Side-chain changes in a minibinder for a Bacillus DUF3168 protein

The target was a DUF3168 domain-containing protein from Bacillus: MANTRDTLTPFHIALVQRLKQHGVEASFDYNEDEEADENEEGGISFPFVTFEIPTIGDNATKTTFGDKPLVVFYIVDAQPTNGRLYDIRAKIIQALEEDLILSNNLTCSNQKTDDSGVIRDPESGFRTVRLTYQFYIEGVK

The starting binder had 68 residues: DFYVTFPSARLRRAFIRLLPPLMRSFLRRYERDPELRRRFAALGGGEENFLEIAAVMLAEEFQEAQRQ

The site on the target included an acidic stretch (Asp37, Glu38, Glu40, Glu41), a strand from Gly42 to Ile44, the aromatic residues Phe46, Phe48 and Phe126, and a loop bearing Glu123 and Ser124. All structures and binding outcomes here were predicted by computation, and none was measured. Each round altered the current lead, the best binder up to that point.

In round 1, Arg24Glu in the binder's first helix reduced predicted binding. Neither this variant nor the starting design could be placed reliably on the target, so no contact explained the difference.

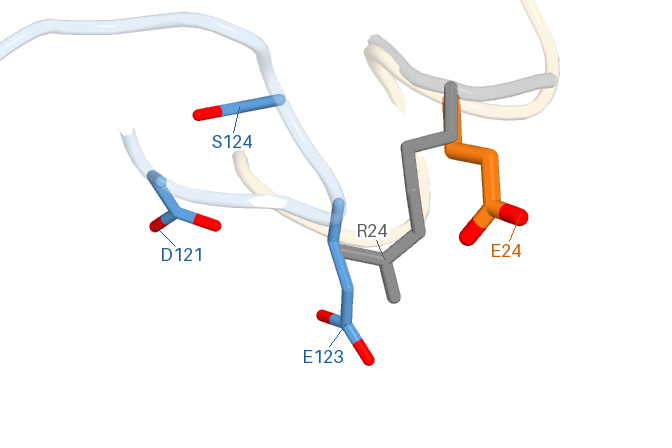
Arg24Glu near target Asp121, Glu123 and Ser124, with the old side chain gray, the new one orange and target residues blue. Dashes in these pictures mark polar contacts in a single prediction; only those that persist from model to model count as bonds in the text.

Round 2 combined Tyr3His and Ala9Lys, and the modelled interaction became much stronger. The binder now had a credible pose, with His3, in a loop, resting on target Gly43. Lys9, in the first helix, formed salt bridges with target Asp37 and Glu40 and backbone hydrogen bonds with Glu38 and Glu40. A positive charge plausibly suited this acidic stretch, although neither change was tested alone. Both were kept.

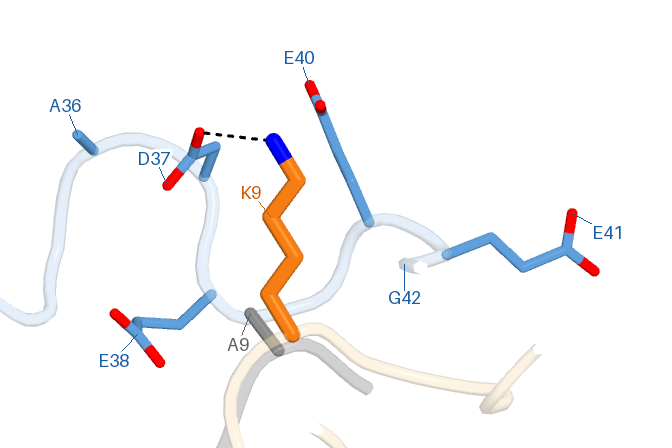
Ala9Lys beside target Asp37, Glu38 and Glu40.

With Phe2Val and Ile16Gln, round 3 greatly underperformed in silico. In the current lead, Phe2 lay against target Ser45 and Phe46, and Ile16 of the first helix against target Ile44 and Phe48. The variant had no dependable pose, perhaps because a polar amide suited that hydrophobic patch poorly.

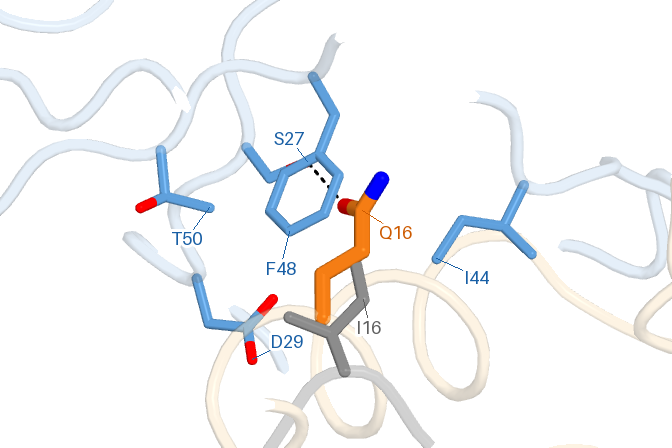
Ile16Gln with target Ile44, Phe48 and Thr50.

Round 4 introduced Phe6Val and Leu27Pro, which sharply reduced predicted binding. Phe6, in the binder's strand, had made a backbone hydrogen bond with target Gly42 and covered Ile44, while Leu27 had only grazed target Glu123 and Ser124. Valine offers less packing surface and proline disrupts helices, so either could explain why the pose became uncertain.

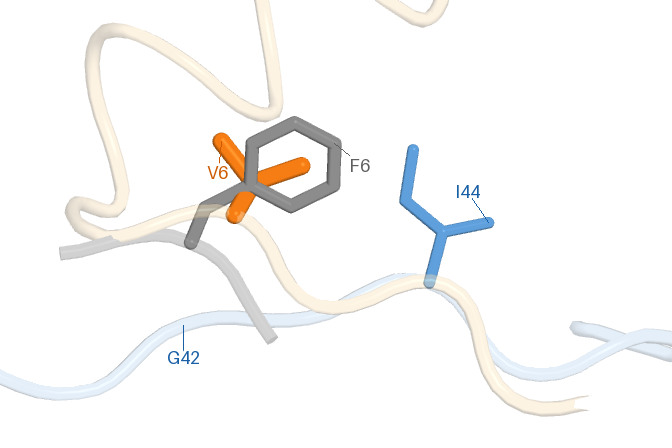
Phe6Val next to target Gly42 and Ile44.

Arg13His and Met23Thr, in round 5, made the modelled interaction far weaker. From the first helix, Arg13 had touched target Asp29, hydrogen-bonded to Asn31 and paired with Glu38, while Met23 had rested on target Ser124 and Phe126. The shorter replacements may have failed to reach these partners, though no reliable pose remained to show it.

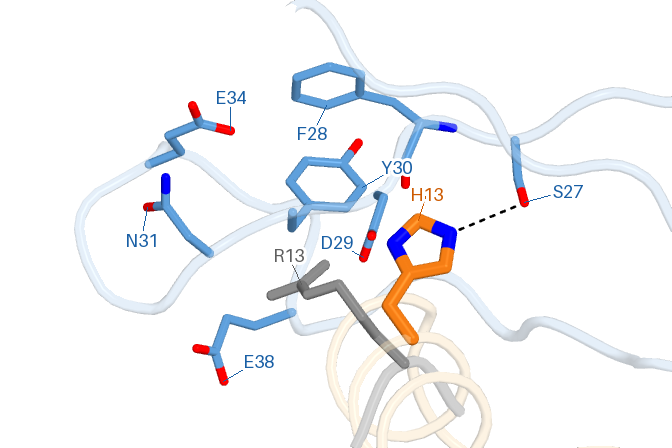
Arg13His among target Asp29, Asn31 and Glu38.

Round 6 tested Arg24Ala alone, and predicted binding improved. Arginine had formed a salt bridge with target Glu123, whereas alanine simply sat against that residue. The contacts did not explain the gain, but a small, helix-favoring residue may have fitted better than either long, charged one tried here. This variant became the current lead.

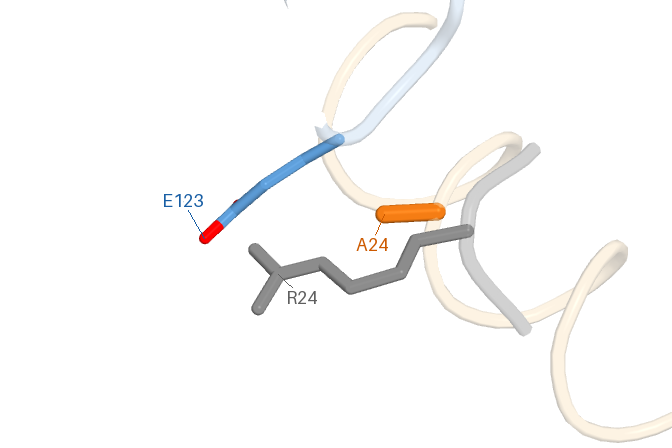
Arg24Ala beside target Glu123.

In round 7, Met23Asn with Leu51Pro underperformed by a wide margin in silico. Leu51, in the third helix, had nestled against target Ala78, Gly125 and Phe126, sharing the phenylalanine with binder Met23. The variant could not be placed with confidence, possibly because it lost this hydrophobic cover or because proline distorted the helix.

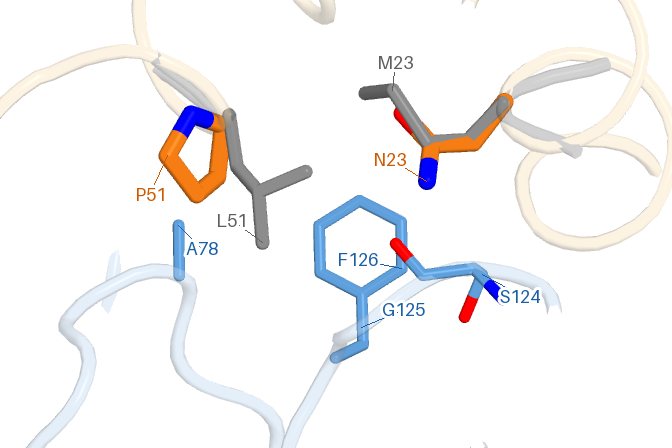
Leu51Pro and Met23Asn laid onto the earlier design's pose, with target Ala78, Ser124, Gly125 and Phe126.

Round 8 brought together Phe2Lys, Arg10Gly and Pro20Asn, and the modelled interaction grew stronger. Lys2 only brushed the target, and Gly10 gave up a salt bridge with target Glu38. Where Pro20 had scarcely reached target Asp121 and Ser124, however, Asn20 packed against both and hydrogen-bonded to Ser124. Binder Leu19 also gained contact with target Phe46 and Phe48. Removing a proline may have let the first helix settle more closely. All three changes were carried forward.

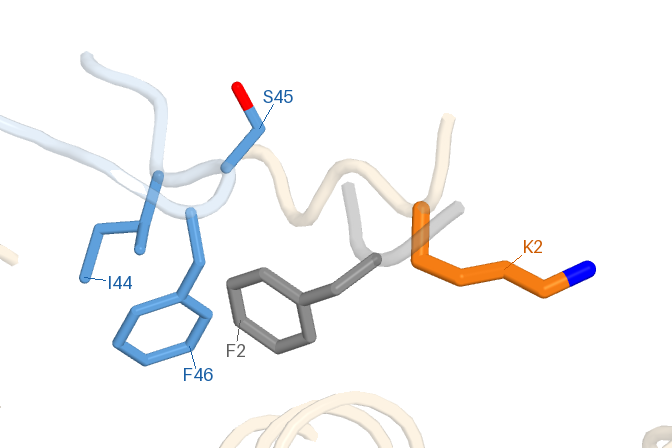
Phe2Lys with target Ile44, Ser45 and Phe46.

Leu51Pro and Ala55Leu followed in round 9, and predicted binding fell steeply. Ala55, also in the third helix, had lain against target Phe46. Leucine might have crowded that ring, but the proline could equally have accounted for the lack of a settled pose.

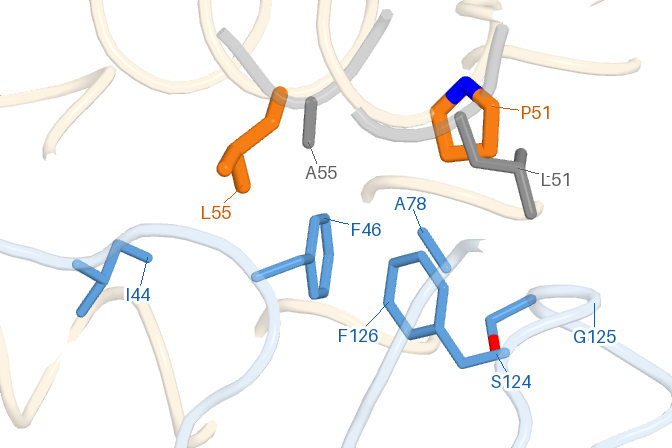
Leu51Pro and Ala55Leu near target Phe46, Ala78 and Phe126.

Round 10 tried Val4Phe, Asn20Asp and Leu27Gln, giving a much weaker modelled interaction. Phe4 kept the backbone hydrogen bond to target Ile44, and Gln27 traded packing on target Ser124 for a hydrogen bond to its backbone. Asp20 still bonded to Ser124 but brought a negative charge close to target Asp121. Repulsion was a plausible cause, although binder Arg12 also lost its packing against target Gly43.

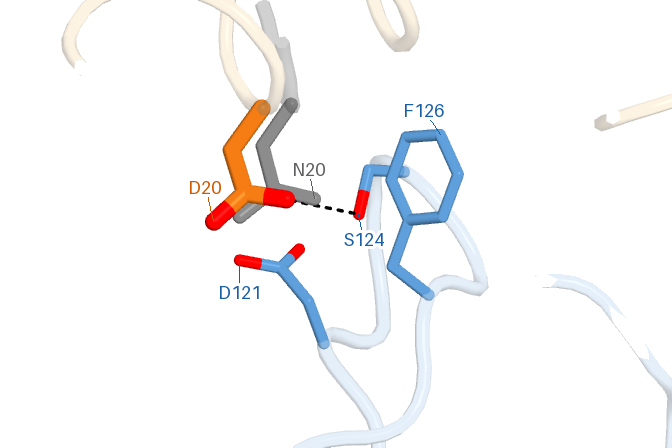
Asn20Asp with target Asp121, Ser124 and Phe126.

Round 11 repeated Met23Asn and Leu51Pro on the newer lead, and predicted binding was again greatly reduced. Both original side chains had still flanked target Phe126, and the intervening changes apparently could not hold the binder in place without them.

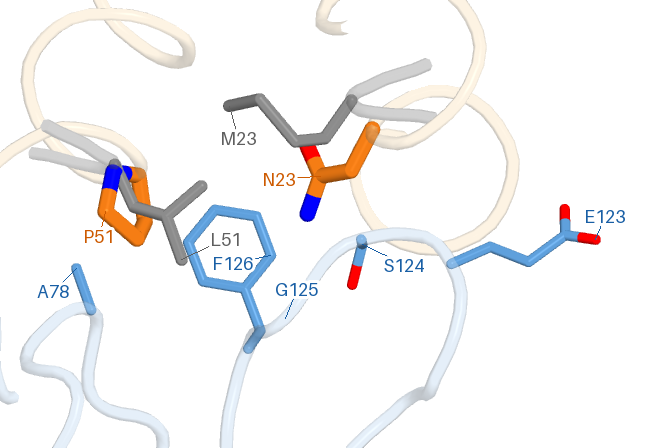
Leu51Pro and Met23Asn superimposed on the earlier design's pose, near target Ala78, Ser124 and Phe126.

Gly10Arg and Asn20Pro, in round 12, heavily underperformed in silico. Arg10 recovered its salt bridge with target Glu38, but Pro20 lost the hydrogen bond to target Ser124. Binder Arg12 and Phe15 also slipped off target Ile44, and binder Leu19 off target Phe46. Since only Lys2 remained from round 8, that earlier gain probably required Gly10, Asn20 or both.

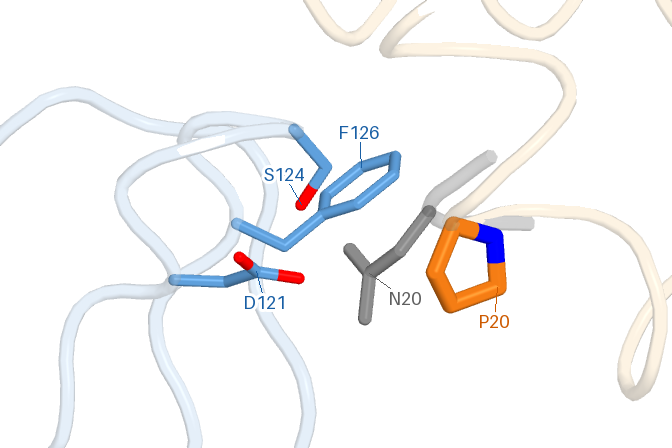
Asn20Pro beside target Asp121, Ser124 and Phe126.

Round 13 paired Arg12Met with Leu51Pro, and the modelled interaction weakened severely. Arg12, in the first helix, had lain along target Gly42 to Ile44, hydrogen-bonding to Ser27 and the Gly43 backbone. With no trustworthy pose, its loss could not be separated from the effect of the proline.

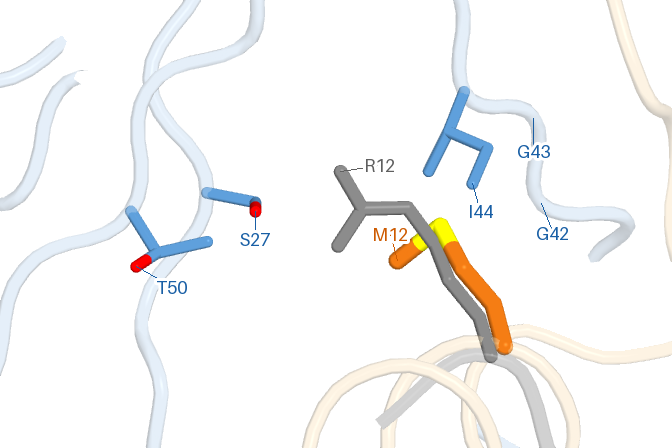
Arg12Met with target Ser27, Gly42, Gly43 and Ile44.

In round 14, Asn20Pro and Leu51Pro left predicted binding far lower and the pose unresolved. The changes put a proline into each of two contacting helices, and probably cost both the hydrogen bond to target Ser124 and packing on Phe126.

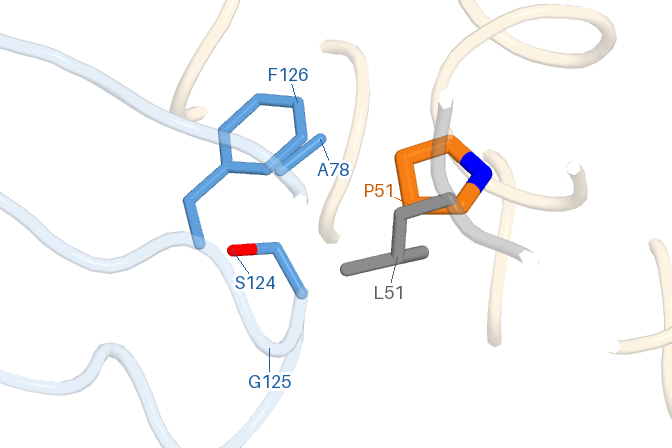
Leu51Pro near target Ala78, Gly125 and Phe126.

Asn20Pro and Leu58Ile made up round 15, which also greatly underperformed in silico. Leu58, in the third helix, had made no consistent target contact, so the loss of a defined pose more likely arose from replacing Asn20.

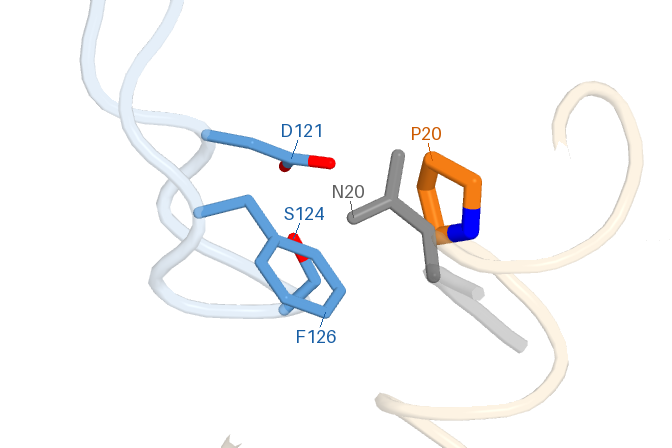
Asn20Pro with target Asp121, Ser124 and Phe126.

Round 16 combined Asn20Pro, Met23Asn and Leu27Lys, and predicted binding dropped sharply. All three original residues had met target Ser124 from successive turns of the first helix. Altering that face presumably loosened its hold on the loop, and no reliable placement emerged.

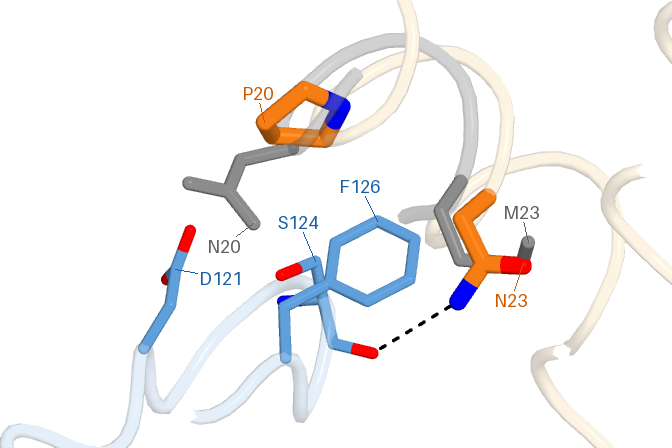
Asn20Pro and Met23Asn near target Asp121, Ser124 and Phe126.

With Arg12Met and Glu52Met, round 17 outperformed the current lead in silico. Met12 lost arginine's hydrogen bonds but still lay along target Gly42 to Ile44, a surface that may suit a flexible, nonpolar side chain. Met52, in the third helix, only skimmed target Phe46 and Ala78, as glutamate had. Binder Arg13 gained a hydrogen bond to the backbone of target Phe28, while binder Thr5 lost touch with target Glu41. Neither change could be credited alone, but the result pointed to proline as the likelier problem in round 13. Both were kept.

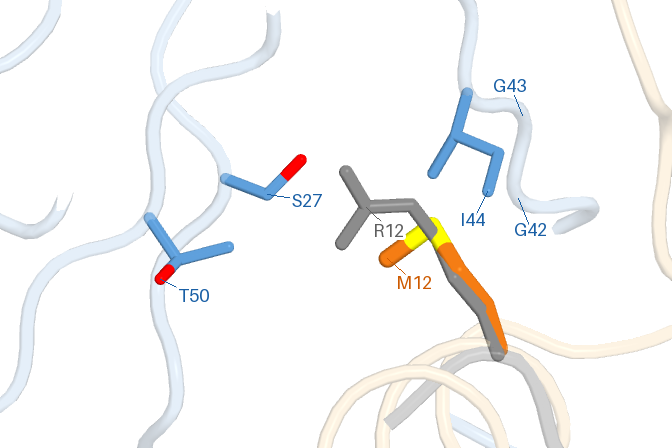
Arg12Met alongside target Gly42, Gly43 and Ile44.

The round 17 design was the best overall, with a confidently modelled interface and far better predicted binding than the start: DKHVTFPSKGLMRAFIRLLNPLMASFLRRYERDPELRRRFAALGGGEENFLMIAAVMLAEEFQEAQRQ

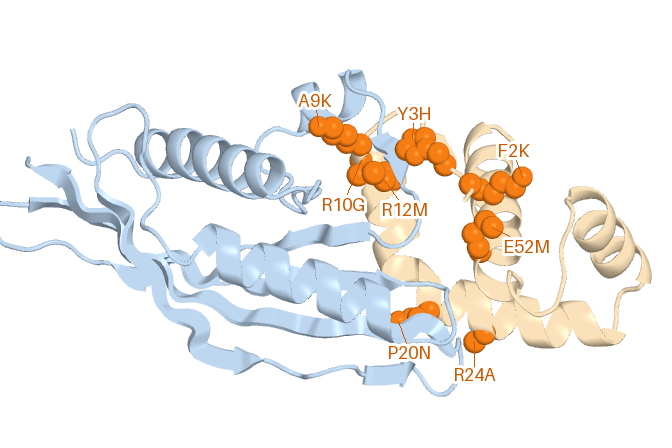
The final complex, with the target pale blue, the binder pale orange and side chains that differ from the start as orange spheres.

For this target, the predictions favored a binder that paired its backbone with target Gly42 and Ile44 through positions 4 and 6, then covered the neighboring surface with nonpolar side chains. Binder Phe6, Met12, Phe15 and Ile16 gathered around target Ile44, while binder Leu19, Met23, Leu51 and Ala55 met the target's phenylalanines. Positive charges at binder positions 9, 13 and 17 complemented target Asp29, Asp37 and Glu40. Facing the target's Ser124 loop, the preferred binder residues were a neutral hydrogen-bonding asparagine at 20 and a small alanine at 24.

Salt bridges from positions 10 and 24 appeared dispensable. The predictions disfavored variants with proline at helical positions 20, 27 or 51, a negative charge at 20, or polar residues at 16 and 23, although each of those changes was tested only alongside others.